Fitting an antibody to an acidic face of SsgB

How can an antibody grip a surface crowded with carboxylates? Burying these groups strips away their water, a cost that hydrogen bonds or opposite charges must repay. This site on SsgB, a sporulation-specific cell division protein from Saccharopolyspora erythraea, mixes them with small nonpolar patches. All structures and outcomes here are computed predictions, not measurements.

Target: MRNDHVTLRSTAVFDLLAPQTPAVPVQVELRYDTRDPYAVVAAFRTGRAGWVEWVFARDLLADGLIAHAGVGDVTIRPAVDDPEVVVIELSSPSGHAVFEASAQELADFLDRTYDVVVPGNENLWVNVDDALTRLLPHDLS

Starting antibody Fv: VH: QVQLVQSGAEVKKPGASVKVSCKAFGYMFIFYSIHWVRQAPGQGLEWVGWIAPLNEYTKYAQKFQGRVTMTRDTSISTAYMELSRLRSDDTAVYYCARLSASYGSSFFDVWGQGTMVTVSS VL: DIQMTQSPSSVSASVGDRVTIACRASQDIIFRLNWYQQRPGKAPQLLIYALDKLESGVPSRFSGSGSGTDFTLTINSLQPEDFATYYCQQSRSKPYTFGGGTKLEIK

A model of the two together, with the target as the first chain:
Amino acid sequence: MRNDHVTLRSTAVFDLLAPQTPAVPVQVELRYDTRDPYAVVAAFRTGRAGWVEWVFARDLLADGLIAHAGVGDVTIRPAVDDPEVVVIELSSPSGHAVFEASAQELADFLDRTYDVVVPGNENLWVNVDDALTRLLPHDLS
Amino acid sequence: QVQLVQSGAEVKKPGASVKVSCKAFGYMFIFYSIHWVRQAPGQGLEWVGWIAPLNEYTKYAQKFQGRVTMTRDTSISTAYMELSRLRSDDTAVYYCARLSASYGSSFFDVWGQGTMVTVSS
Amino acid sequence: DIQMTQSPSSVSASVGDRVTIACRASQDIIFRLNWYQQRPGKAPQLLIYALDKLESGVPSRFSGSGSGTDFTLTINSLQPEDFATYYCQQSRSKPYTFGGGTKLEIK
């Protein structure tokens, strides 16, 4: 088990879509922590001091850059008319939101995570006892 | 060293076609799209179009639609732009550029050296 | 298409001067404004992206500002190597259009 843990962070901006208004830029912090090597966190800035976090599988993000991915509360896909744009849909009991993001920015973030934890080597970073209590975030994607 | 190296200068007659190559070095070619930008002598920069890193999706500026074709050969890390039915106002330096992105914004962080295309009778 | 209008078309200045270059978009580009420097006979080089972020290796005397449709490139304490042509560019939507350029010349 590796214990030289790191956290990768990247500041991004996603555009929140709404039918009757121009897209609204939203600050997003992308995080990857080797303590949870199967997951990526997107923290969305809400108002002046608040953040809302969404956790989803790293593989869901990778798949969504190429084709429609996800069937639950997170779906990710390339935009039909411009594959340099990625559409992210988030659903919860309290609401639904659609974002557009740069495919290149997400791909660069993924590539940074792959430099730290190669796809398929995630198990080298997990404590077995901790992994059993955290299986749910991996299964959600 | 990340760089884009373009094919040499071309002299063409009106009505001919030209194909410019752009070879990538020092990065994973399939992860970045290539955009093409031209500059007529003494003039500004004009976006021509782009080709996606996957599936060869393309989009061209309206004024070039029907005359330009962008392709790529991933086995040799090379992008191409072909412009047909050349006329004298196509005389320009043609640049390839790699698209990068950060903070939700896209930009051209690496440029080829340019290819002068001269169209004269 | 989003039109980018740059002014002035040329500026004469001396080493040590402060210079500002204006850029206007025909619609809100939501901070997706880049600046490029082009020296004579050379390809453009990225200076500033995402409105105000300096590319690696770009001196701190360069800065970008603005919002909505109105943007400014500022060069503080002009140096001899800064005499070049400057282009703004929007990357909000394709086609990614450029301003007409501003040529910065020695007074």

HC and LC denote the antibody's heavy and light chains, each numbered sequentially. Initially, HC S33, HC H35 and LC K94 surround target E84, the third HC loop meets target Q104 and E105, and LC arginines pair with target D15. Each round modifies the baseline, the best design so far.

Round 1. Does the variant with HC Y103H and LC L51A hold the target more tightly?

Result: Seemingly not; its predicted grip loosens greatly. HC Y103 originally rests against target T11 and hydrogen-bonds through its backbone to target E105, while LC L51 has no lasting contact. The variant cannot be placed reliably, so contacts do not explain the loss.

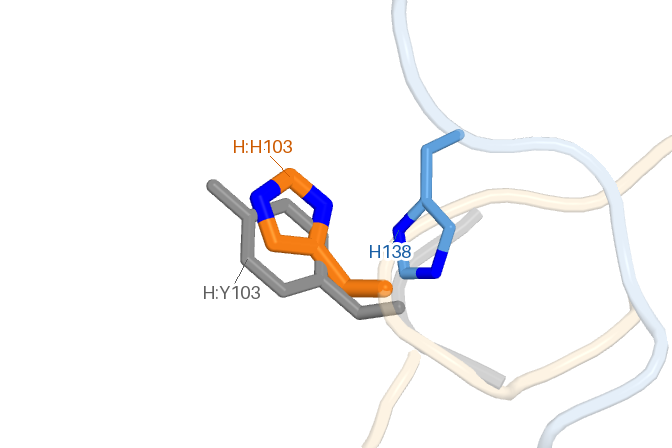
HC Y103H near target H138, with the old binder overlaid on the new pose; old side chains are gray, new ones orange and target residues blue. Dashes in these pictures mark polar contacts in a single prediction; some don't hold up in repeat predictions, and the text doesn't count them.

Round 2. Do HC Y103G and LC I30S do anything to binding?

Result: Yes, they are predicted to weaken it severely. No dependable pose emerges. Both remove bulk, plausibly costing the packing of HC Y103 on target T11 and LC I30 on target P25.

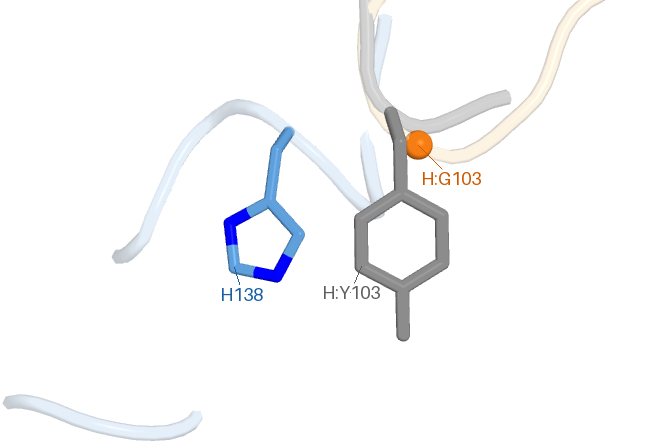
HC Y103G near target H138, with the old binder overlaid on the new pose.

Round 3. Do HC F31T, L99F, S102Y and Y103I damage the interface?

Result: Yes, predicted binding suffers badly. The original residues line target Q104, E84, E105 and T11, respectively. Larger rings might crowd the third HC loop, but the pose is too uncertain to tell.

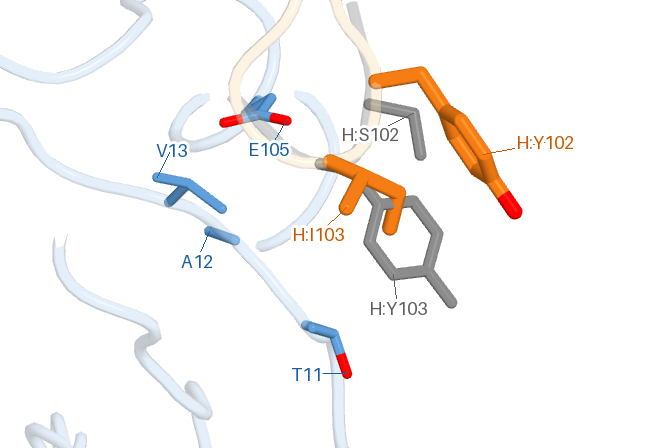
HC Y103I and S102Y with target T11, A12, V13 and E105.

Round 4. Would you expect HC Y57F and L99Q, with LC I30S and K94Y, to help engagement?

Result: No, they are expected to hinder it greatly. The pose becomes unreliable. Removing the charge that pairs LC K94 with target D82 and E84 is one plausible cause.

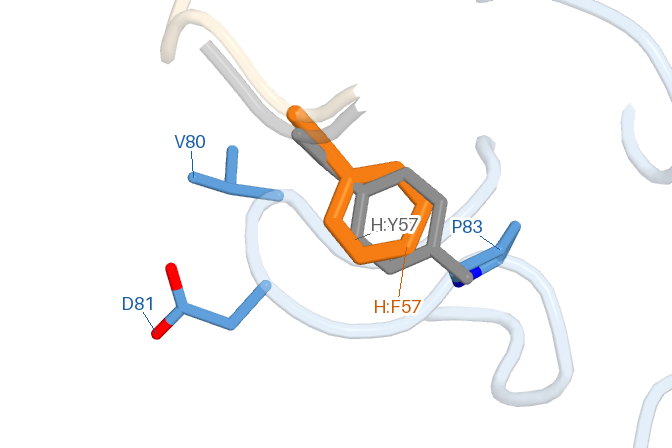
HC Y57F near target V80, D81 and P83, with the old binder overlaid.

Round 5. Are HC Y103H and F107Y a help, a hindrance or neither?

Result: Neither, really, by prediction. Histidine preserves the packing on target T11 and the backbone bond to target E105, while HC 107 makes no stable contact either way. This casts suspicion on LC L51A in round 1, though neither round isolates it.

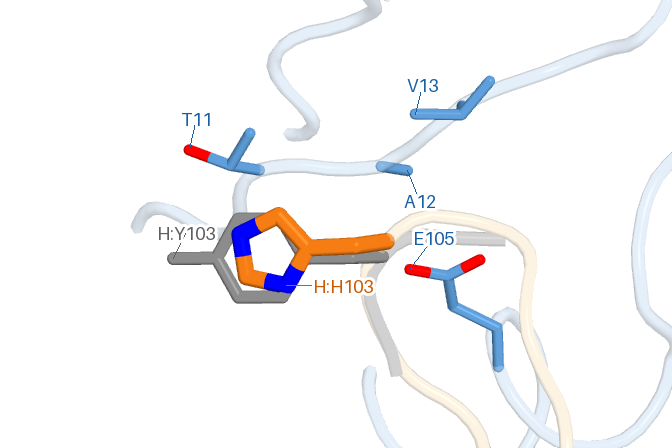
HC Y103H with target T11, A12, V13 and E105.

Round 6. Do HC Y57F, L99A and Y103N, with LC R92N, tighten the hold?

Result: Seemingly not; the modelled hold is far looser. No trustworthy pose remains. Losing the charge of LC R92 beside target D15, or the bulk of HC L99 against target E84, may contribute.

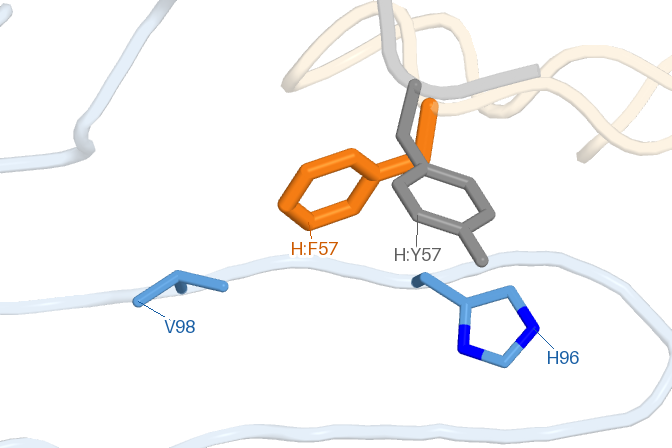
HC Y57F near target H96 and V98, with the old binder overlaid.

Round 7. Do HC Y57F and LC Y96W affect binding at all?

Result: Yes, computed binding weakens sharply. Phenylalanine lacks the hydroxyl that HC Y57 offers the backbone of target D81, and tryptophan enlarges a residue that grazes target E84. With the pose unresolved, the cause stays open.

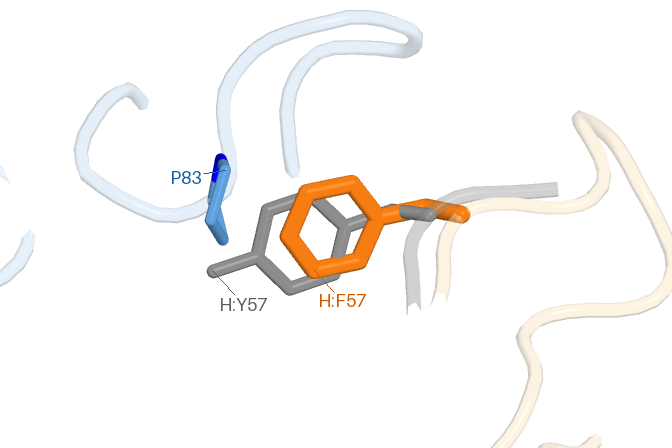
HC Y57F near target P83, with the old binder overlaid.

Round 8. Do HC Y32N and H35R, with LC F31M and R92F, harm the interface?

Result: Yes, predicted binding suffers. HC R35 gains a salt bridge to target E84, and LC F92 meets target P25. However, the LC salt bridges to target D15 vanish, as does ring packing by HC Y32 and LC F31, apparently outweighing those gains.

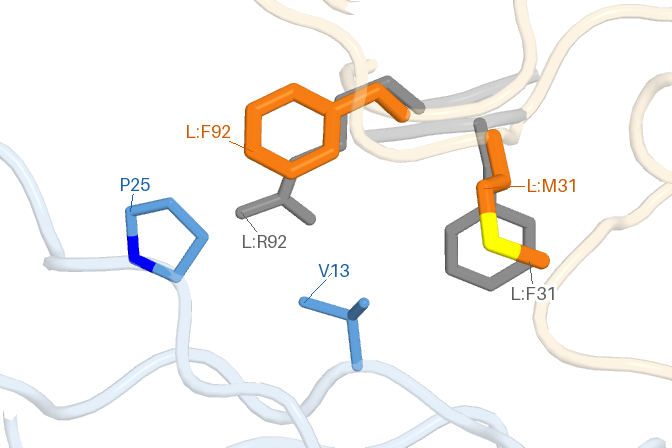
LC R92F and F31M near target V13 and P25, with the old binder overlaid.

Round 9. Should HC F31L and S100R help the antibody engage?

Result: Yes, they are expected to help, and both enter the baseline. HC R100 forms a salt bridge with target D108, which serine scarcely reached. HC L31 gives up a backbone bond to target Q104, so the new charge pair seems the likelier benefit, though it is not tested alone.

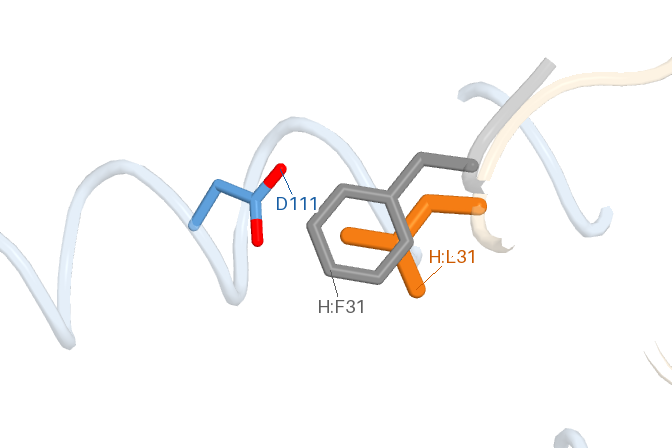
HC F31L with target D111.

Round 10. What is the verdict on HC S102D and S106E: help, hindrance or neither?

Result: A large predicted hindrance. HC D102 lies near target E105, and HC E106 near target E84. Repulsion between like charges probably overwhelms a new hydrogen bond to target S102.

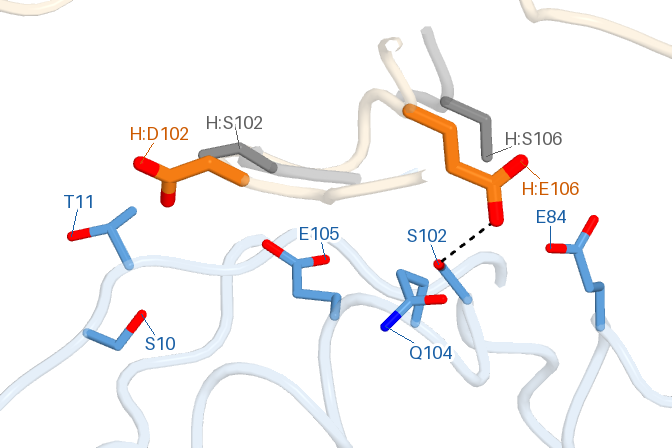
HC S106E and S102D with target E84, S102, Q104 and E105.

Round 11. Does the HC Y57F and S106Y variant grip more tightly?

Result: Seemingly not; its modelled grip stays similar. HC Y106 bonds to the backbone of target E84 and leans on target S102. Meanwhile HC F57 loses the bond to target D81, and HC R100 its bridge to target D108, so gains and losses may cancel.

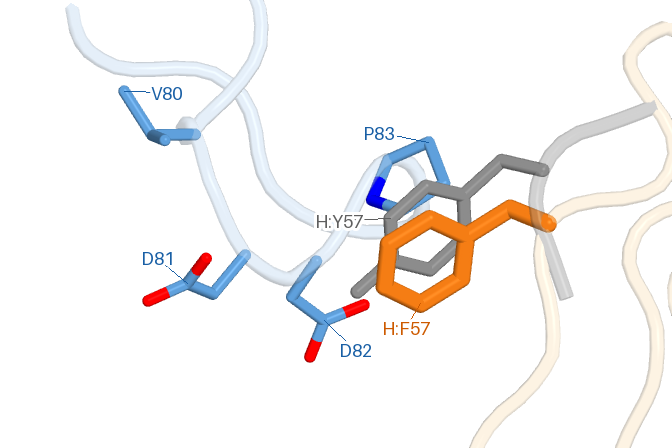
HC Y57F with target V80, D81, D82 and P83.

Round 12. On this baseline, do HC Y103G and LC I30S change binding?

Result: Yes, predicted binding is again far weaker. HC G103 makes backbone bonds to target T11 and E105, but the ring's packing is gone, and LC S30 releases target P25. Glycine may also make the loop too flexible.

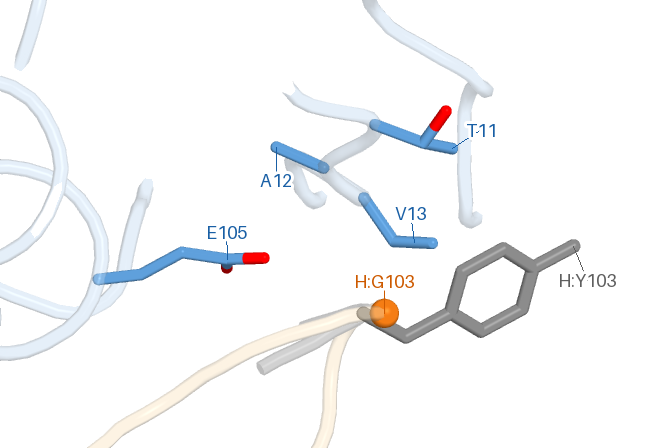
HC Y103G with target T11, A12, V13 and E105.

Round 13. Do HC A52I and Y57F, with LC I30S and K94Y, damage the interface?

Result: Yes, computed binding suffers heavily. No credible pose is found. As in round 4, the lysine serving target D82 and E84 is removed, making it a suspect.

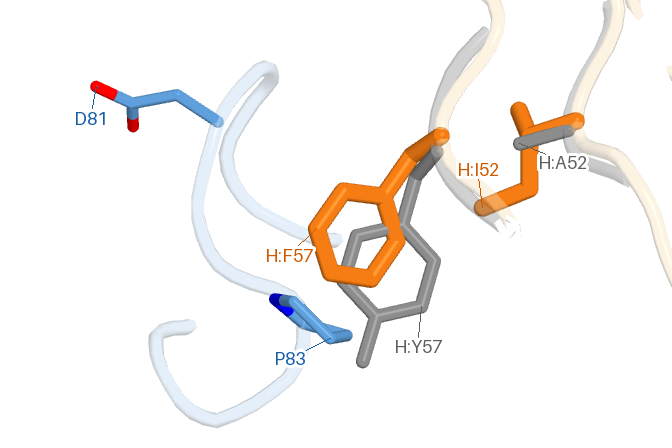
HC Y57F and A52I near target D81 and P83, with the old binder overlaid.

Round 14. Would you expect HC L31F and L99N to aid engagement?

Result: No, the prediction is that they probably hinder it. HC F31 regains its backbone bond to target Q104, and HC N99 hydrogen-bonds to target E84. The cost may lie elsewhere: HC H35 lets go of target E84, and HC Y32 and R100 release target D108.

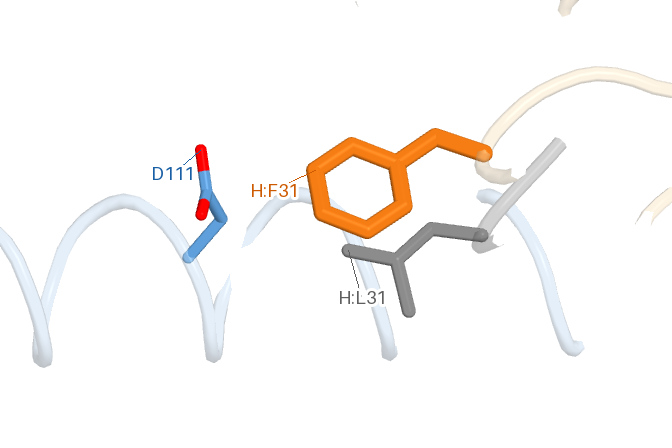
HC L31F with target D111.

Round 15. Are LC I30R and K94N a help, a hindrance or neither?

Result: A major predicted hindrance. Arginine replaces a nonpolar neighbour of target P25, and asparagine cannot form salt bridges with target D82 and E84. Either could matter, but the pose is too doubtful to say.

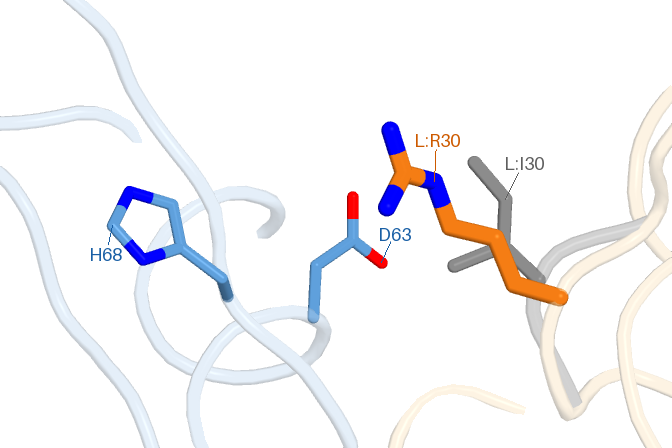
LC I30R near target D63 and H68, with the old binder overlaid.

Round 16. Do HC M28R, A52I and Y57F, with LC I30S, give a tighter hold?

Result: Seemingly yes; the predicted hold is slightly tighter, and this becomes the baseline. HC R28 forms salt bridges with target D111 and D115 and lies against target Y114, while HC I52 joins HC F57 on target P83. These gains appear to offset the lost bond to target D81 and lost packing on target P25. Round 13 shares the mutations other than HC M28R, so adding that arginine, keeping LC K94, or both must explain the difference.

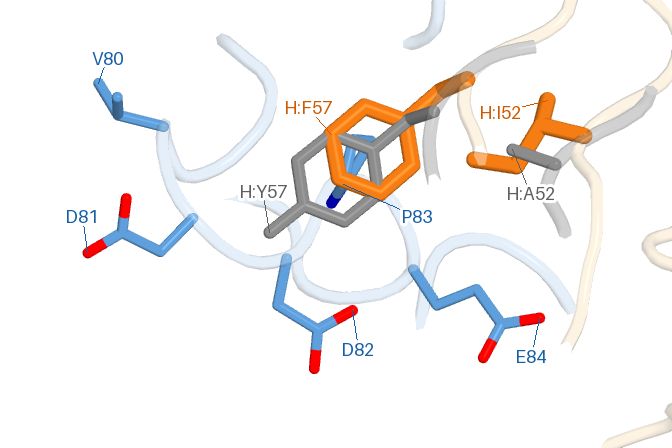
HC Y57F and A52I with target V80 through E84.

Round 17. Do HC L99N, Y103N and S106Y, with LC F31Y, do anything to binding?

Result: Yes, they strengthen predicted binding, and all join the baseline. HC N99 replaces packing on target E84 with a hydrogen bond. HC Y106 nestles against target E84, S102 and Q104 and hydrogen-bonds to each, while LC Y31 firms up contact with target V13 and P25. HC N103 leaves target T11 but keeps its backbone bond to target E105, and HC R28 releases target D111. Since HC L99N and S106Y appeared earlier without a net gain, the combination may matter.

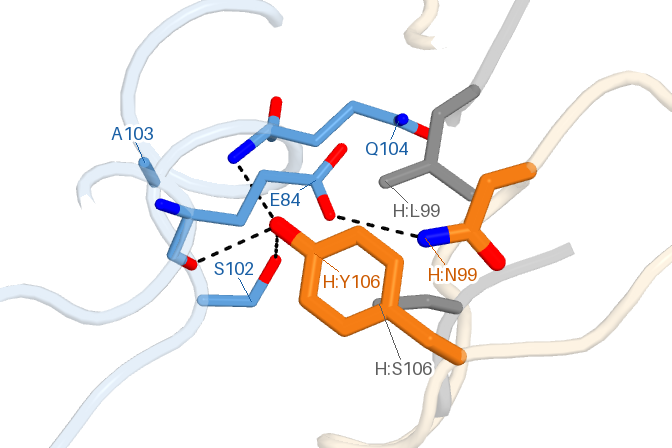
HC S106Y and L99N with target E84, S102, A103 and Q104.

Round 18. Do HC F107Y and LC R92N harm the interface?

Result: Yes, modelled binding suffers slightly. LC R92 pairs with target E100 in this baseline, and asparagine loses that salt bridge. HC 107 still has no stable contact, so the missing charge is the likelier cause.

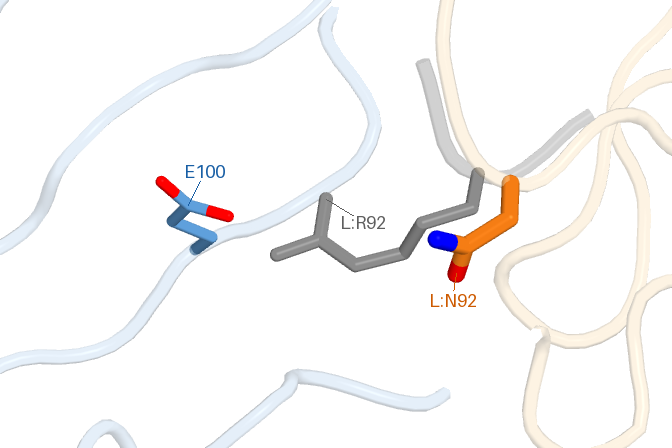
LC R92N with target E100.

Round 19. Should HC W50R and LC K94H help engagement?

Result: No, they are expected to hinder it. HC R50 takes over the salt bridges to target D82 and E84, leaving LC H94 a hydrogen bond to the latter. The charge merely moves, while tryptophan's broad cover over target D82, P83 and E84 disappears, which plausibly explains the decline.

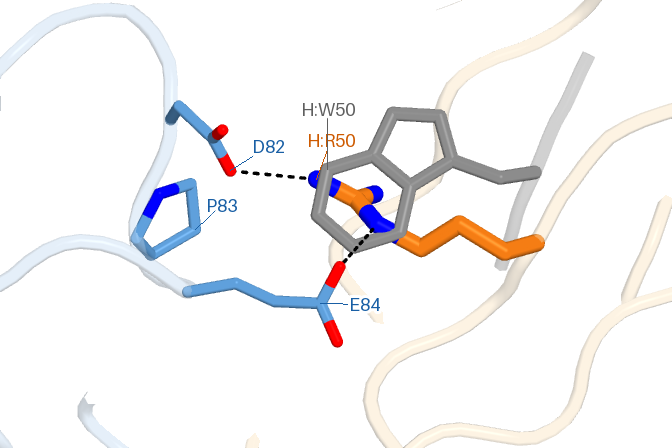
HC W50R with target D82, P83 and E84.

The best design comes from round 17 and is predicted to bind far better than the start, with a confidently modelled interface. It carries HC M28R, F31L, A52I, Y57F, L99N, S100R, Y103N and S106Y, plus LC I30S and F31Y.

Final sequence: VH: QVQLVQSGAEVKKPGASVKVSCKAFGYRFILYSIHWVRQAPGQGLEWVGWIIPLNEFTKYAQKFQGRVTMTRDTSISTAYMELSRLRSDDTAVYYCARNRASNGSYFFDVWGQGTMVTVSS VL: DIQMTQSPSSVSASVGDRVTIACRASQDISYRLNWYQQRPGKAPQLLIYALDKLESGVPSRFSGSGSGTDFTLTINSLQPEDFATYYCQQSRSKPYTFGGGTKLEIK

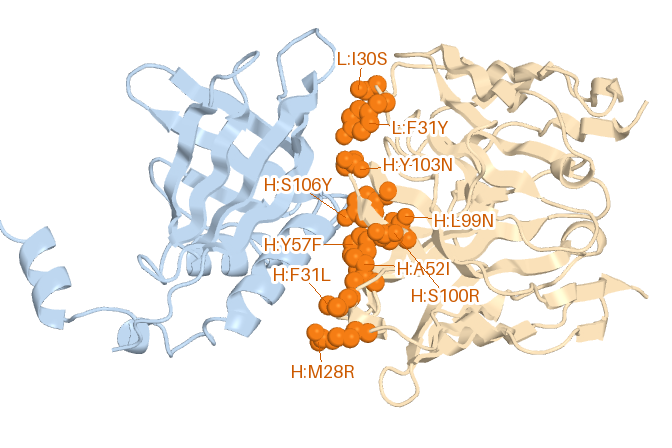
The final complex, with the target pale blue, the binder pale orange and side chains changed from the start as orange spheres.

What does this target want? The predictions favor enclosing its D82 to E84 loop, with nonpolar bulk from HC W50, I52 and F57, hydrogen bonds from HC S33, N99 and Y106, and positive charge from LC K94. They also favor backbone bonds from the third HC loop to target Q104 and E105, an aromatic ring at LC 31 over target V13 and P25, and arginines at LC 32 and 92 facing target D15 and E100. Arginines at HC 28 and 100 accompany gains, though neither is among the final design's firm contacts.

The predictions disfavor acids at HC 102 and 106, glycine at HC 103, and replacing HC W50, LC R92 or LC K94. Because every round combines mutations, these preferences are inferences, best applied with the neighbouring residues in mind.